# Substitutions in an antibody Fv against a DUF3085 protein

The starting design was an antibody Fv modelled against a DUF3085 domain-containing protein from Pseudomonadota, where it lay across several strands, their neighboring loops and a helix.

Target sequence: MHPVIHFRSRLLEVSAEPENPINPIRGSSLLDWLRVRVGDSMVLSEPDPEDWGWASEAECQGRSYLVGAYAEEEVDGNHTWMLQIEKERSFWERLLGRHAMHDDDPCFVRLHALIAAEPRFTDVVVEREP

Starting design: VH: QVQLQESGPGLVKPSETLSLTCTVSGFSVSNHDKHWVRQAPGKGLEWLGVIDIDARTQYNTPFTSRLTISVDTSKNQFSLKLSSVTAADTAVYYCARSFFGTLSHWGQGTLVTVSS VL: EIVLTQSPDFQSVTPKEKVTITCRASQSVGNYLHWYQQKPDQSPKLLIKHAHHLHSGIPSRFSGSGSGTDFTLTINSLEAEDAATYYCQQYLTFPLTFGQGTKLEIK

A model of the two together, with the target as the first chain:
């Protein structure tokens, strides 16, 4: 179970993104926007293209995460954004049911706070995916 | 930048213990699943084993009696010891880190020759 | 232990042709299968993760397909730099296992 943050915005420079060589899917500008704002408690890598969007590896409090993003174009240059946050666990941790991602996860809390604090991001909704 | 580098003796005598160290940077060695993989000259890849965040290990079946993988957090290193080696243990040895089950980062590999 | 059997072991190929490499698992691995490329004197390089997903930096001429027990790596228009050995690897369960490899050489 991992959180997905949905919101709407035209703030991000989607047209200036590098081309995704796998599929023509946008999303890297959100990861770049986050990368410069997360501060000392978290490190995000440069975005890498995926067949479903863009992804960064994040480190927070000694843990690694997949932070994924994509955007869908809407009318008038606005976009619907998805931000996916998945906590990496070792094979043994998954088998033993340890260190599952919870609502107070520090990576989720930090990224959600950044999204929620930006007034130009609207309709911010958190959903949970298995 | 995540990097892994193998080090250790390139020549080991039969019956002795092969000992290698992987020095990592860009992540803490106490995190992720950390693996050893080897490749005999002209042969395929052979997974040797893994050590996780809690220092739990799993070894490939042929190596369960001879293989030890361990972590030294103070040096940001993890290690391989393979006891009672023979010429069949001559190979390039790789260390690797997984991310969500993929071996996405590998060291350069180091050749270890078992010979008198 | 899950045994992965690749076909062919070796193939001599012409540039611009489509190349198909298969991997068959001794029992279902779902989509828990990766493909790696290894050039001479280099470490393996991740190509395809989770059966279908192209890894970052890998050219789009590479693709993966299949699920369960039968998997395919396809190179749609072979280039000279694709001469390498290719391995499938399952990560469903321990011990992790690799296929025996498929070596591609340029004619």
């Amino acid at each position: 179970m991992h959180p997905v943050i949905h919101f709407r915005s035209r703030l991000l420079e989607v047209s200036a993104e590098p081309e995704n060589p796998i599929n023509p899917i946008r999303g890297s500008s959100l990861l770049d926007w986050l990368r410069v704002r997360v501060g000392d408690s978290m490190v995000l890598s440069e975005p890498d293209p995926e067949d479903w969007g863009w992804a960064s590896e994040a480190e927070c409090q000694g843990r690694s995460y997949l932070v994924g993003a994509y955007a869908e174009e809407e009318v008038d240059g606005n976009h619907t954004w998805m931000l996916q946050i998945e906590k990496e666990r070792s094979f043994w941790e998954r088998l033993l049911g340890r260190h599952a991602m919870h609502d107070d996860d520090p990576c989720f809390v930090r990224l959600h706070a950044l999204i929620a604090a930006e007034p130009r991001f609207t309709d911010v909704v958190v959903e949970r995916e298995p | 930048q995540v990097q892994l580098q193998e080090s250790g003796p390139g020549l080991v005598k039969p019956s002795e213990t092969l000992s290698l160290t992987c020095t990592v940077s860009g992540f803490s060695v106490s995190n992720h699943d950390k693996h050893w993989v080897r490749q005999a000259p002209g042969k395929g890849l052979e997974w040797l084993g893994v050590i996780d965040i809690d220092a739990r290990t799993q070894y490939n079946t042929p190596f369960t009696s001879r293989l030890t993988i361990s972590v030294d957090t103070s040096k940001n290193q993890f290690s391989l010891k393979l006891s009672s080696v023979t010429a069949a243990d001559t190979a390039v040895y790789y260390c690797a880190r997984s991310f969500f089950g993929t071996l996405s980062h590998w060291g350069q590999g180091t050749l270890v020759t078992v010979s008198s | 232990e899950i045994v992965l059997t690749q076909s062919p072991d070796f193939q001599s190929v012409t540039p611009k042709e489509k190349v198909t490499i298969t991997c068959r698992a001794s029992q279902s691995v779902g989509n828990y299968l990766h493909w790696y490329q290894q050039k001479p004197d280099q470490s393996p390089k991740l190509l395809i993760k989770h059966a279908h997903h192209l890894h970052s930096g890998i050219p789009s001429r590479f693709s993966g397909s299949g699920s369960g027990t039968d998997f395919t790596l396809t190179i749609n228009s072979l280039e000279a730099e694709d001469a390498a050995t290719y391995y499938c690897q399952q990560y469903l369960t321990f011990p992790l296992t690799f296929g025996q490899g498929t070596k591609l050489e340029i004619k």

Numbering is sequential along each chain and follows no antibody scheme. Binder residues carry a VH or VL label, and unlabelled residues belong to the target.

CDR-H3 sat on the strands, with VH F99 against E57, Y65, L66 and E88, VH F100 against L66 and E86 through E88, and VH R97 in a salt bridge with E57. Beside it, CDR-H1 made hydrogen bonds to G62, S64, E88 and F91. CDR-H2 and VL F94 gathered around S90 and the helix beginning at F91. At an acidic loop, VL K49 paired with E50, VL H53 hydrogen-bonded to D51 and VL S56 rested on D48.

All structures and binding changes described here were computed, and none was measured at the bench. Each mutant was built on the current lead, initially the starting design, and compared with it.

## VH I53T

With VH I53T, in CDR-H2, the modelled interaction got weaker. The isoleucine had leaned on E93 in the helix, whereas threonine only grazed S90 and E93, and VH F99 also lost its contact with Y65. Threonine keeps the branched shape but is shorter and more polar, so it probably covered this surface less well. The starting design remained the current lead.

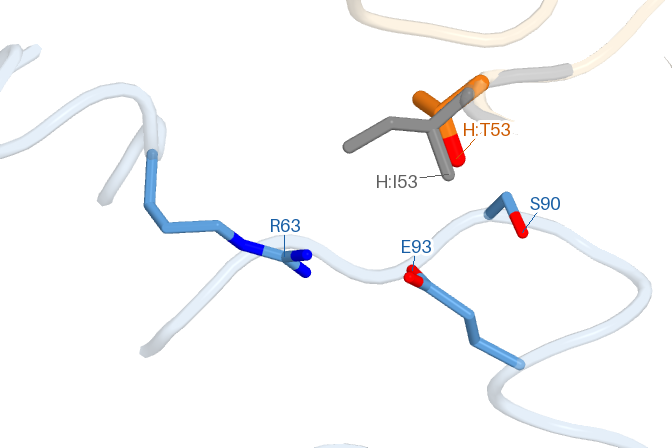
VH I53T near target R63, S90 and E93, with the old side chain in gray, the new one in orange and target residues in blue. The close-ups each come from a single predicted structure, whose polar contacts are dashed; the text goes by what most predictions agree on, which may be fewer bonds.

## VH F100L

The CDR-H3 substitution VH F100L gave a predicted gain. Leucine kept the packing against L66 and E86 and the backbone hydrogen bond to E88, but gave up the ring's packing against K87 and E88. Elsewhere, the VL L54 backbone gained a hydrogen bond to D51, while VH D52 lost its bond to S90. The Fv may have settled a little differently, though this exchange of contacts does not clearly explain the gain. The mutant became the current lead.

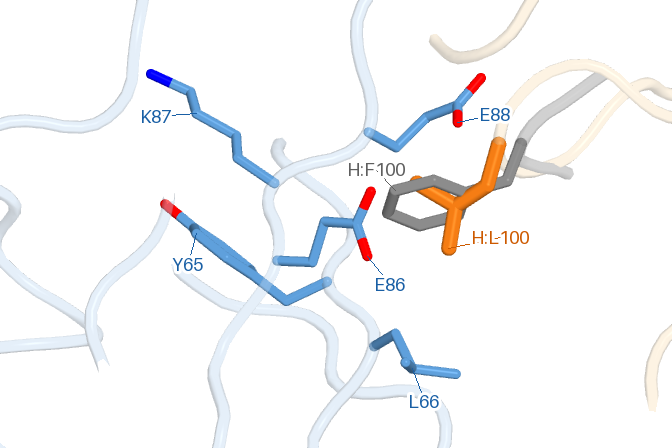
VH F100L beside target Y65, L66, E86, K87 and E88.

## VH D33F + VH F99W

The mutant carrying VH D33F + VH F99W was predicted to bind far more weakly and was dropped. In CDR-H1, VH D33 had touched S90 and hydrogen-bonded to the F91 backbone, while VH F99 had lain among E57, Y65, L66 and E88. The mutant could not be placed reliably, so its contacts are unknown. Both new side chains are larger and may have crowded the interface, but their effects cannot be separated.

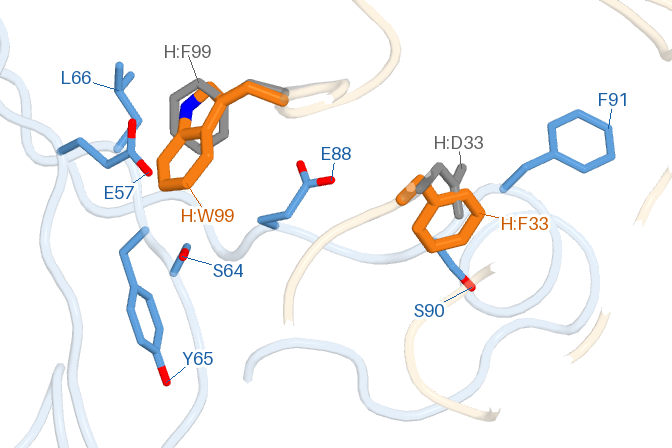
VH D33F + VH F99W laid onto the earlier design's pose, with target E57, Y65, L66, E88, S90 and F91.

## VL S56Y

VL S56Y, in CDR-L2, was computed to be unfavorable. Tyrosine retained the serine's contact with D48 and also reached P49, but the hydrogen bond from the VL L54 backbone to D51 disappeared. Accommodating the ring may have shifted CDR-L2 against the acidic loop at a cost the extra packing did not repay. Serine was retained.

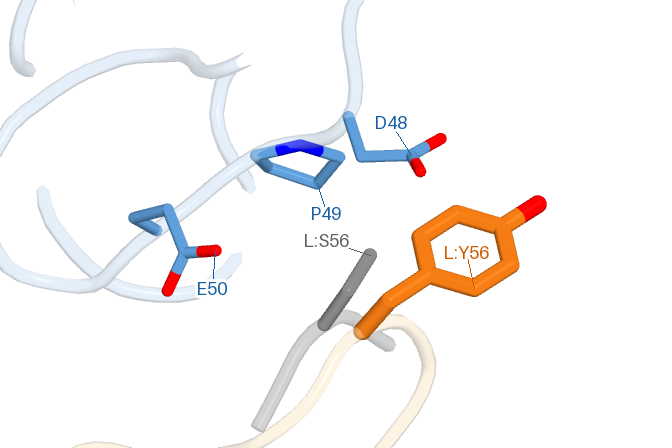
VL S56Y next to target D48, P49 and E50.

## VH D52L + VL T93F

Combining VH D52L + VL T93F produced a large predicted loss. VH D52 in CDR-H2 had rested against S90, and VL T93 in CDR-L3 had just brushed F91. No dependable binding geometry emerged for the mutant. Putting larger hydrophobic groups in place of small polar ones may have disturbed the fit at the start of the helix, although either substitution could have been responsible. Neither was kept.

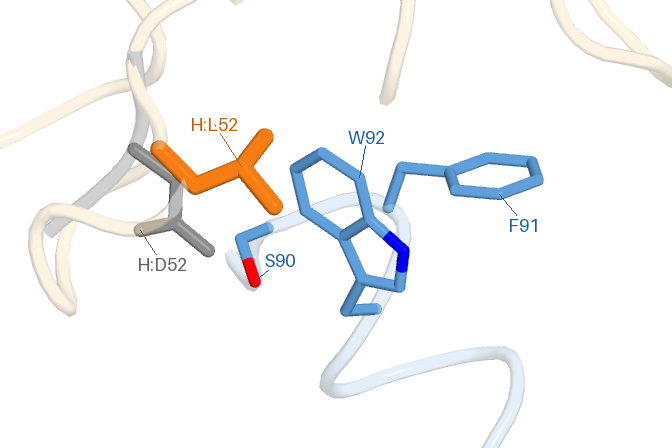
VH D52L superimposed on the earlier design's pose, near target S90, F91 and W92.

## VL F94Y

The modelled interaction became much weaker with VL F94Y, in CDR-L3. Phenylalanine had packed against both F91 and W92, whereas tyrosine held only F91. The contacts of VH I53 with E93 and VL S56 with D48 went as well. Since the only addition was a hydroxyl, this aromatic patch probably had no room or suitable partner for it, and the distant losses suggest that the Fv shifted in response. The current lead was unchanged.

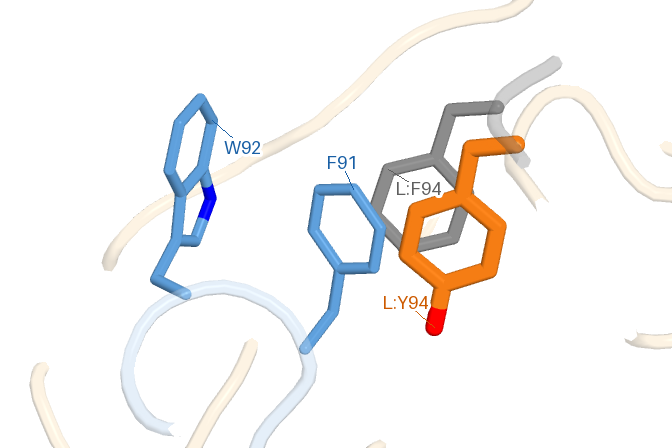
VL F94Y with target F91 and W92.

## VH H32A + VL S56Y

VH H32A + VL S56Y was predicted to bind far worse and was set aside. VH H32 in CDR-H1 had hydrogen-bonded to S64 and lain against E88, and VL S56 had contacted D48. The mutant's position on the target was too uncertain to read. The tyrosine had already been unfavorable alone, so the larger loss suggests an added cost from alanine, which has neither the histidine's reach nor its polar ring.

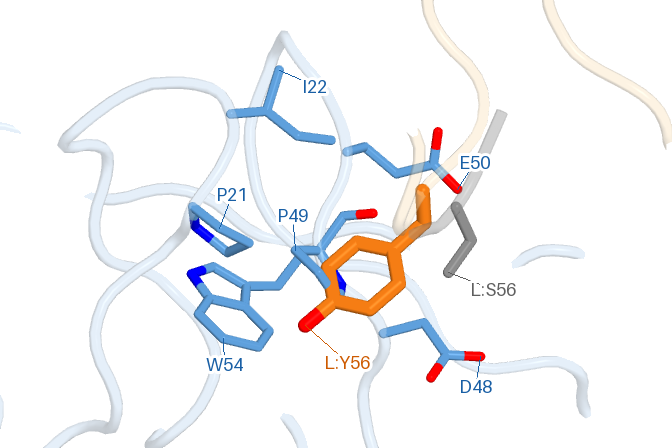
VL S56Y laid onto the earlier design's pose, among target I22, D48, P49, E50 and W54.

## VH H32Q + VH Q58V

A large predicted loss followed VH H32Q + VH Q58V. The histidine had engaged S64 and E88, while VH Q58 in CDR-H2 made only a glancing contact with W92 in the current lead. The prediction gave no trustworthy arrangement for the new side chains. Glutamine can form hydrogen bonds but may be a poor stand-in for a flat, rigid ring, although the valine could also have done the damage. The pair was not carried forward.

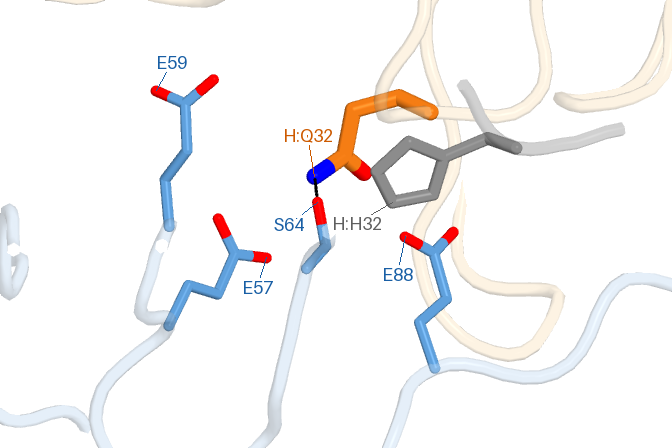
VH H32Q with target E57, E59, S64 and E88.

## VH V50N + VL Y91R

The pair VH V50N + VL Y91R was computed to be strongly unfavorable and was discarded. VH V50 in CDR-H2 had no persistent target contact, and VL Y91 in CDR-L3 only skimmed F91 and R94. Those contacts explain little, and the mutant had no well-defined placement. Such positions often help VH and VL fit together, so the binding surface may have been distorted. Arginine could also have been repelled by R94.

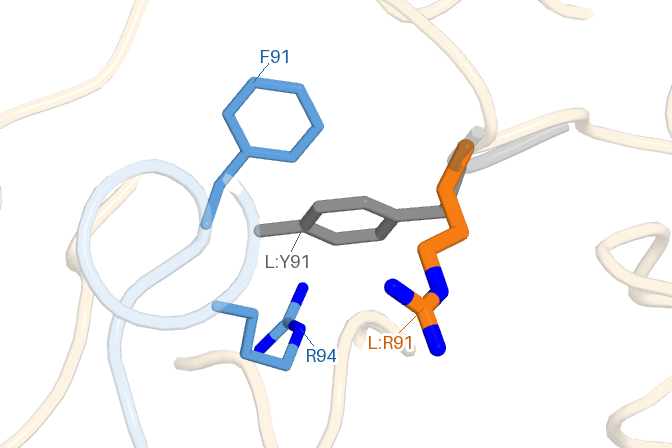
VL Y91R overlaid on the earlier design's pose, beside target F91 and R94.

## VH N31L + VH D33Q

With VH N31L + VH D33Q, both in CDR-H1, the Fv was predicted to bind more tightly. VH N31 had hydrogen-bonded to S64 and the G62 backbone, whereas leucine lay against E59, G62 and R63. VH Q33 gave up the aspartate's bond to the F91 backbone and made only light contacts with E88 through F91 and with R94.

The neighbors rearranged too. VH D52 took up a hydrogen bond to the F91 backbone, and VH I53 moved from E93 to R89 and S90. VH H32 stopped packing against E88, and VL L54 lost its bond to D51. Leucine may suit the aliphatic parts of E59 and R63, and removing a negative charge near E88 may have helped, but neither substitution was tested alone. Both went into the current lead.

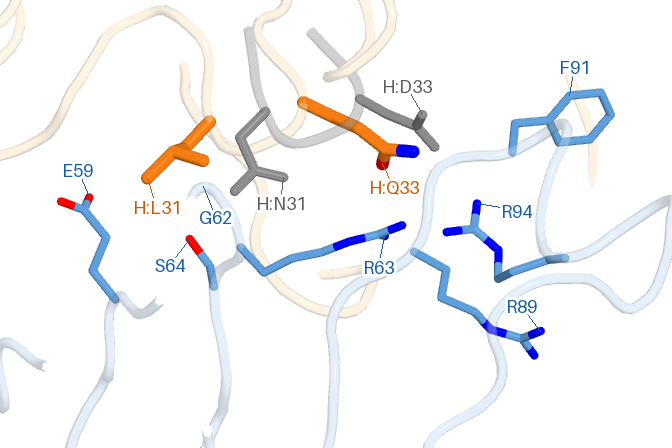
VH N31L + VH D33Q with target E59, G62, R63, S64, R89, F91 and R94.

## VH L100F

Restoring phenylalanine through VH L100F left predicted binding about the same. In this background leucine already touched L66, E86 and E88. The ring added K87 and the backbone bond to E88 persisted, but VH F99 lost a contact with S64, so the changes may have offset each other. Leucine's earlier advantage apparently depended on its surroundings. The current lead kept VH L100.

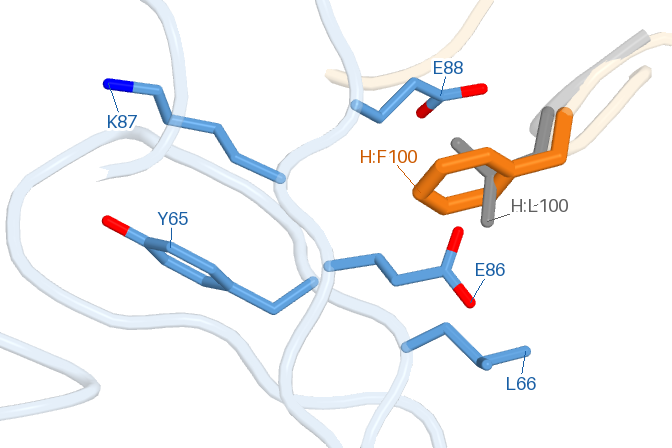
VH L100F against target Y65, L66, E86, K87 and E88.

## VH L31I

The VH L31I mutant was predicted to bind more weakly. Leucine had spanned E59, G62 and R63, while isoleucine reached only E59. The two are alike in size and hydrophobicity, so shape was the likely cause: isoleucine branches closer to the backbone and puts less bulk at its tip, where the target's turn lay. Leucine stayed.

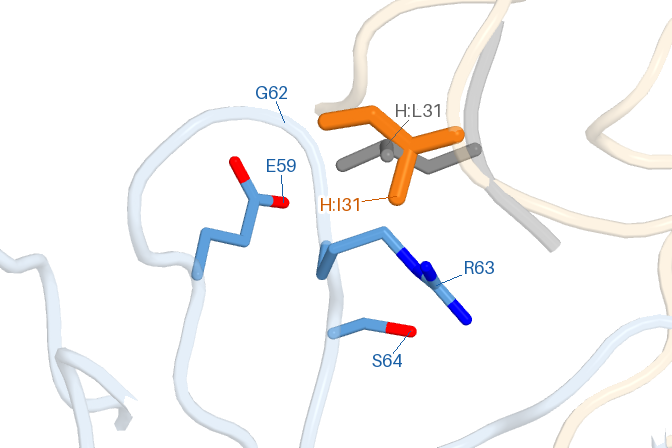
VH L31I near target E59, G62, R63 and S64.

## VH L100F + VH G101Q

The modelled interaction got stronger with VH L100F + VH G101Q, in CDR-H3. Phenylalanine again added K87 to the leucine's contacts. The glycine had made no lasting contact, whereas glutamine reached R94 on the helix and lay against it. VH H32 and VH F99 both let go of S64. Because VH L100F alone had been neutral on the same lead, the gain probably came from the glutamine, at least with phenylalanine beside it. A long, uncharged polar side chain can cover an arginine without repelling it. This mutant became the current lead.

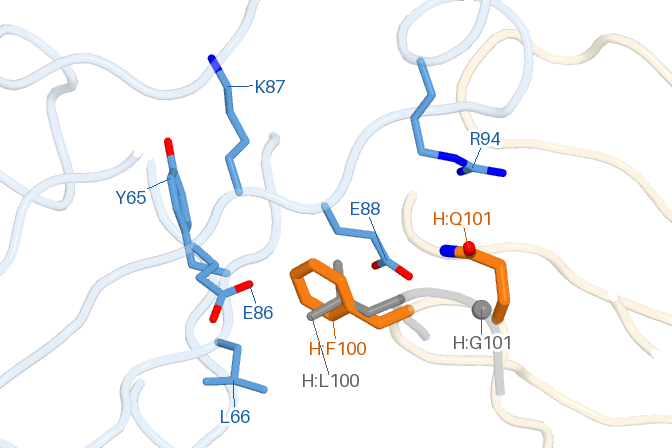
VH L100F + VH G101Q with target L66, E86, K87, E88 and R94.

## VH L31I + VH D54G

VH L31I + VH D54G brought a large predicted loss and was not adopted. VH L31 had rested on E59 and R63, while VH D54 in CDR-H2 lay at the fringe of S90 and W92. The mutant complex was too uncertain to assign contacts. Isoleucine had been unfavorable in an earlier background, and glycine may have added to the cost by loosening the loop that carries VH D52 and VH I53.

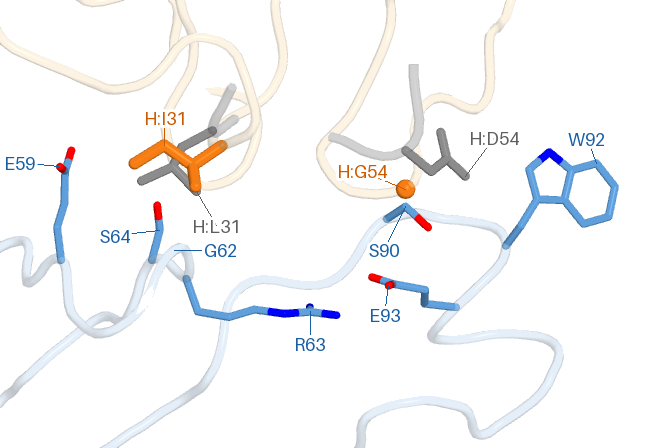
VH L31I + VH D54G with target E59, G62, R63, S90, W92 and E93.

## VH N31L + VH D33Q + VH G101Q

The highest-ranked design differed from the start by VH N31L + VH D33Q + VH G101Q, with VH position 100 back at phenylalanine. It was predicted to bind far better than the starting design, and its interface was modelled with confidence.

Final design: VH: QVQLQESGPGLVKPSETLSLTCTVSGFSVSLHQKHWVRQAPGKGLEWLGVIDIDARTQYNTPFTSRLTISVDTSKNQFSLKLSSVTAADTAVYYCARSFFQTLSHWGQGTLVTVSS VL: EIVLTQSPDFQSVTPKEKVTITCRASQSVGNYLHWYQQKPDQSPKLLIKHAHHLHSGIPSRFSGSGSGTDFTLTINSLEAEDAATYYCQQYLTFPLTFGQGTKLEIK

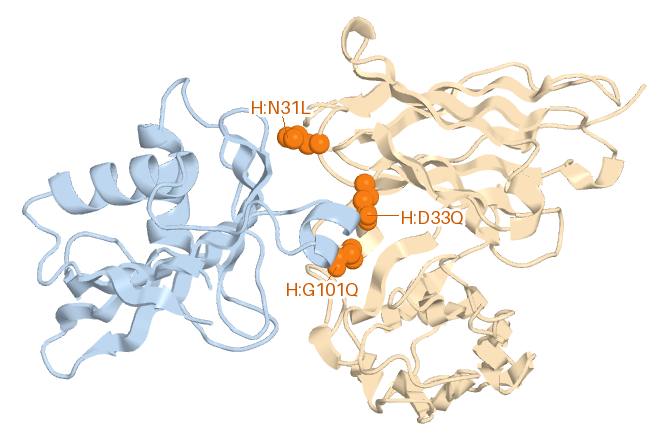
The whole final complex, with the target in pale blue, the binder in pale orange and the side chains that differ from the start as orange spheres.

## What this target wants from a binder

The predictions favor a hydrophobic CDR-H3 over the strands around L66, with VH F99 and either phenylalanine or leucine at VH 100, followed by a glutamine at VH 101 that reaches R94. In CDR-H1 they favor leucine at VH 31, against E59 and R63, together with glutamine at VH 33. Around the start of the helix they prefer isoleucine to threonine at VH 53 and, strongly, phenylalanine to tyrosine at VL 94.

Polar contacts completed the best model: VH R97 with E57, VL K49 with E50, VL H53 with D51, VH H32 with E88 and VH D52 with the F91 backbone. These look worth preserving, although none was probed by a single substitution.

The predictions argue against isoleucine at VH 31 and tyrosine at VL 56. With less certainty about the cause, since the substitutions came in pairs, they also discourage replacing VH H32 or VH D52, putting bulkier rings at VH 33 and VH 99, and making drastic changes at positions with little direct contact, such as VH V50, VH D54 and VL Y91. On this surface, predicted binding seemed to depend more on the shape of each side chain than on added bulk.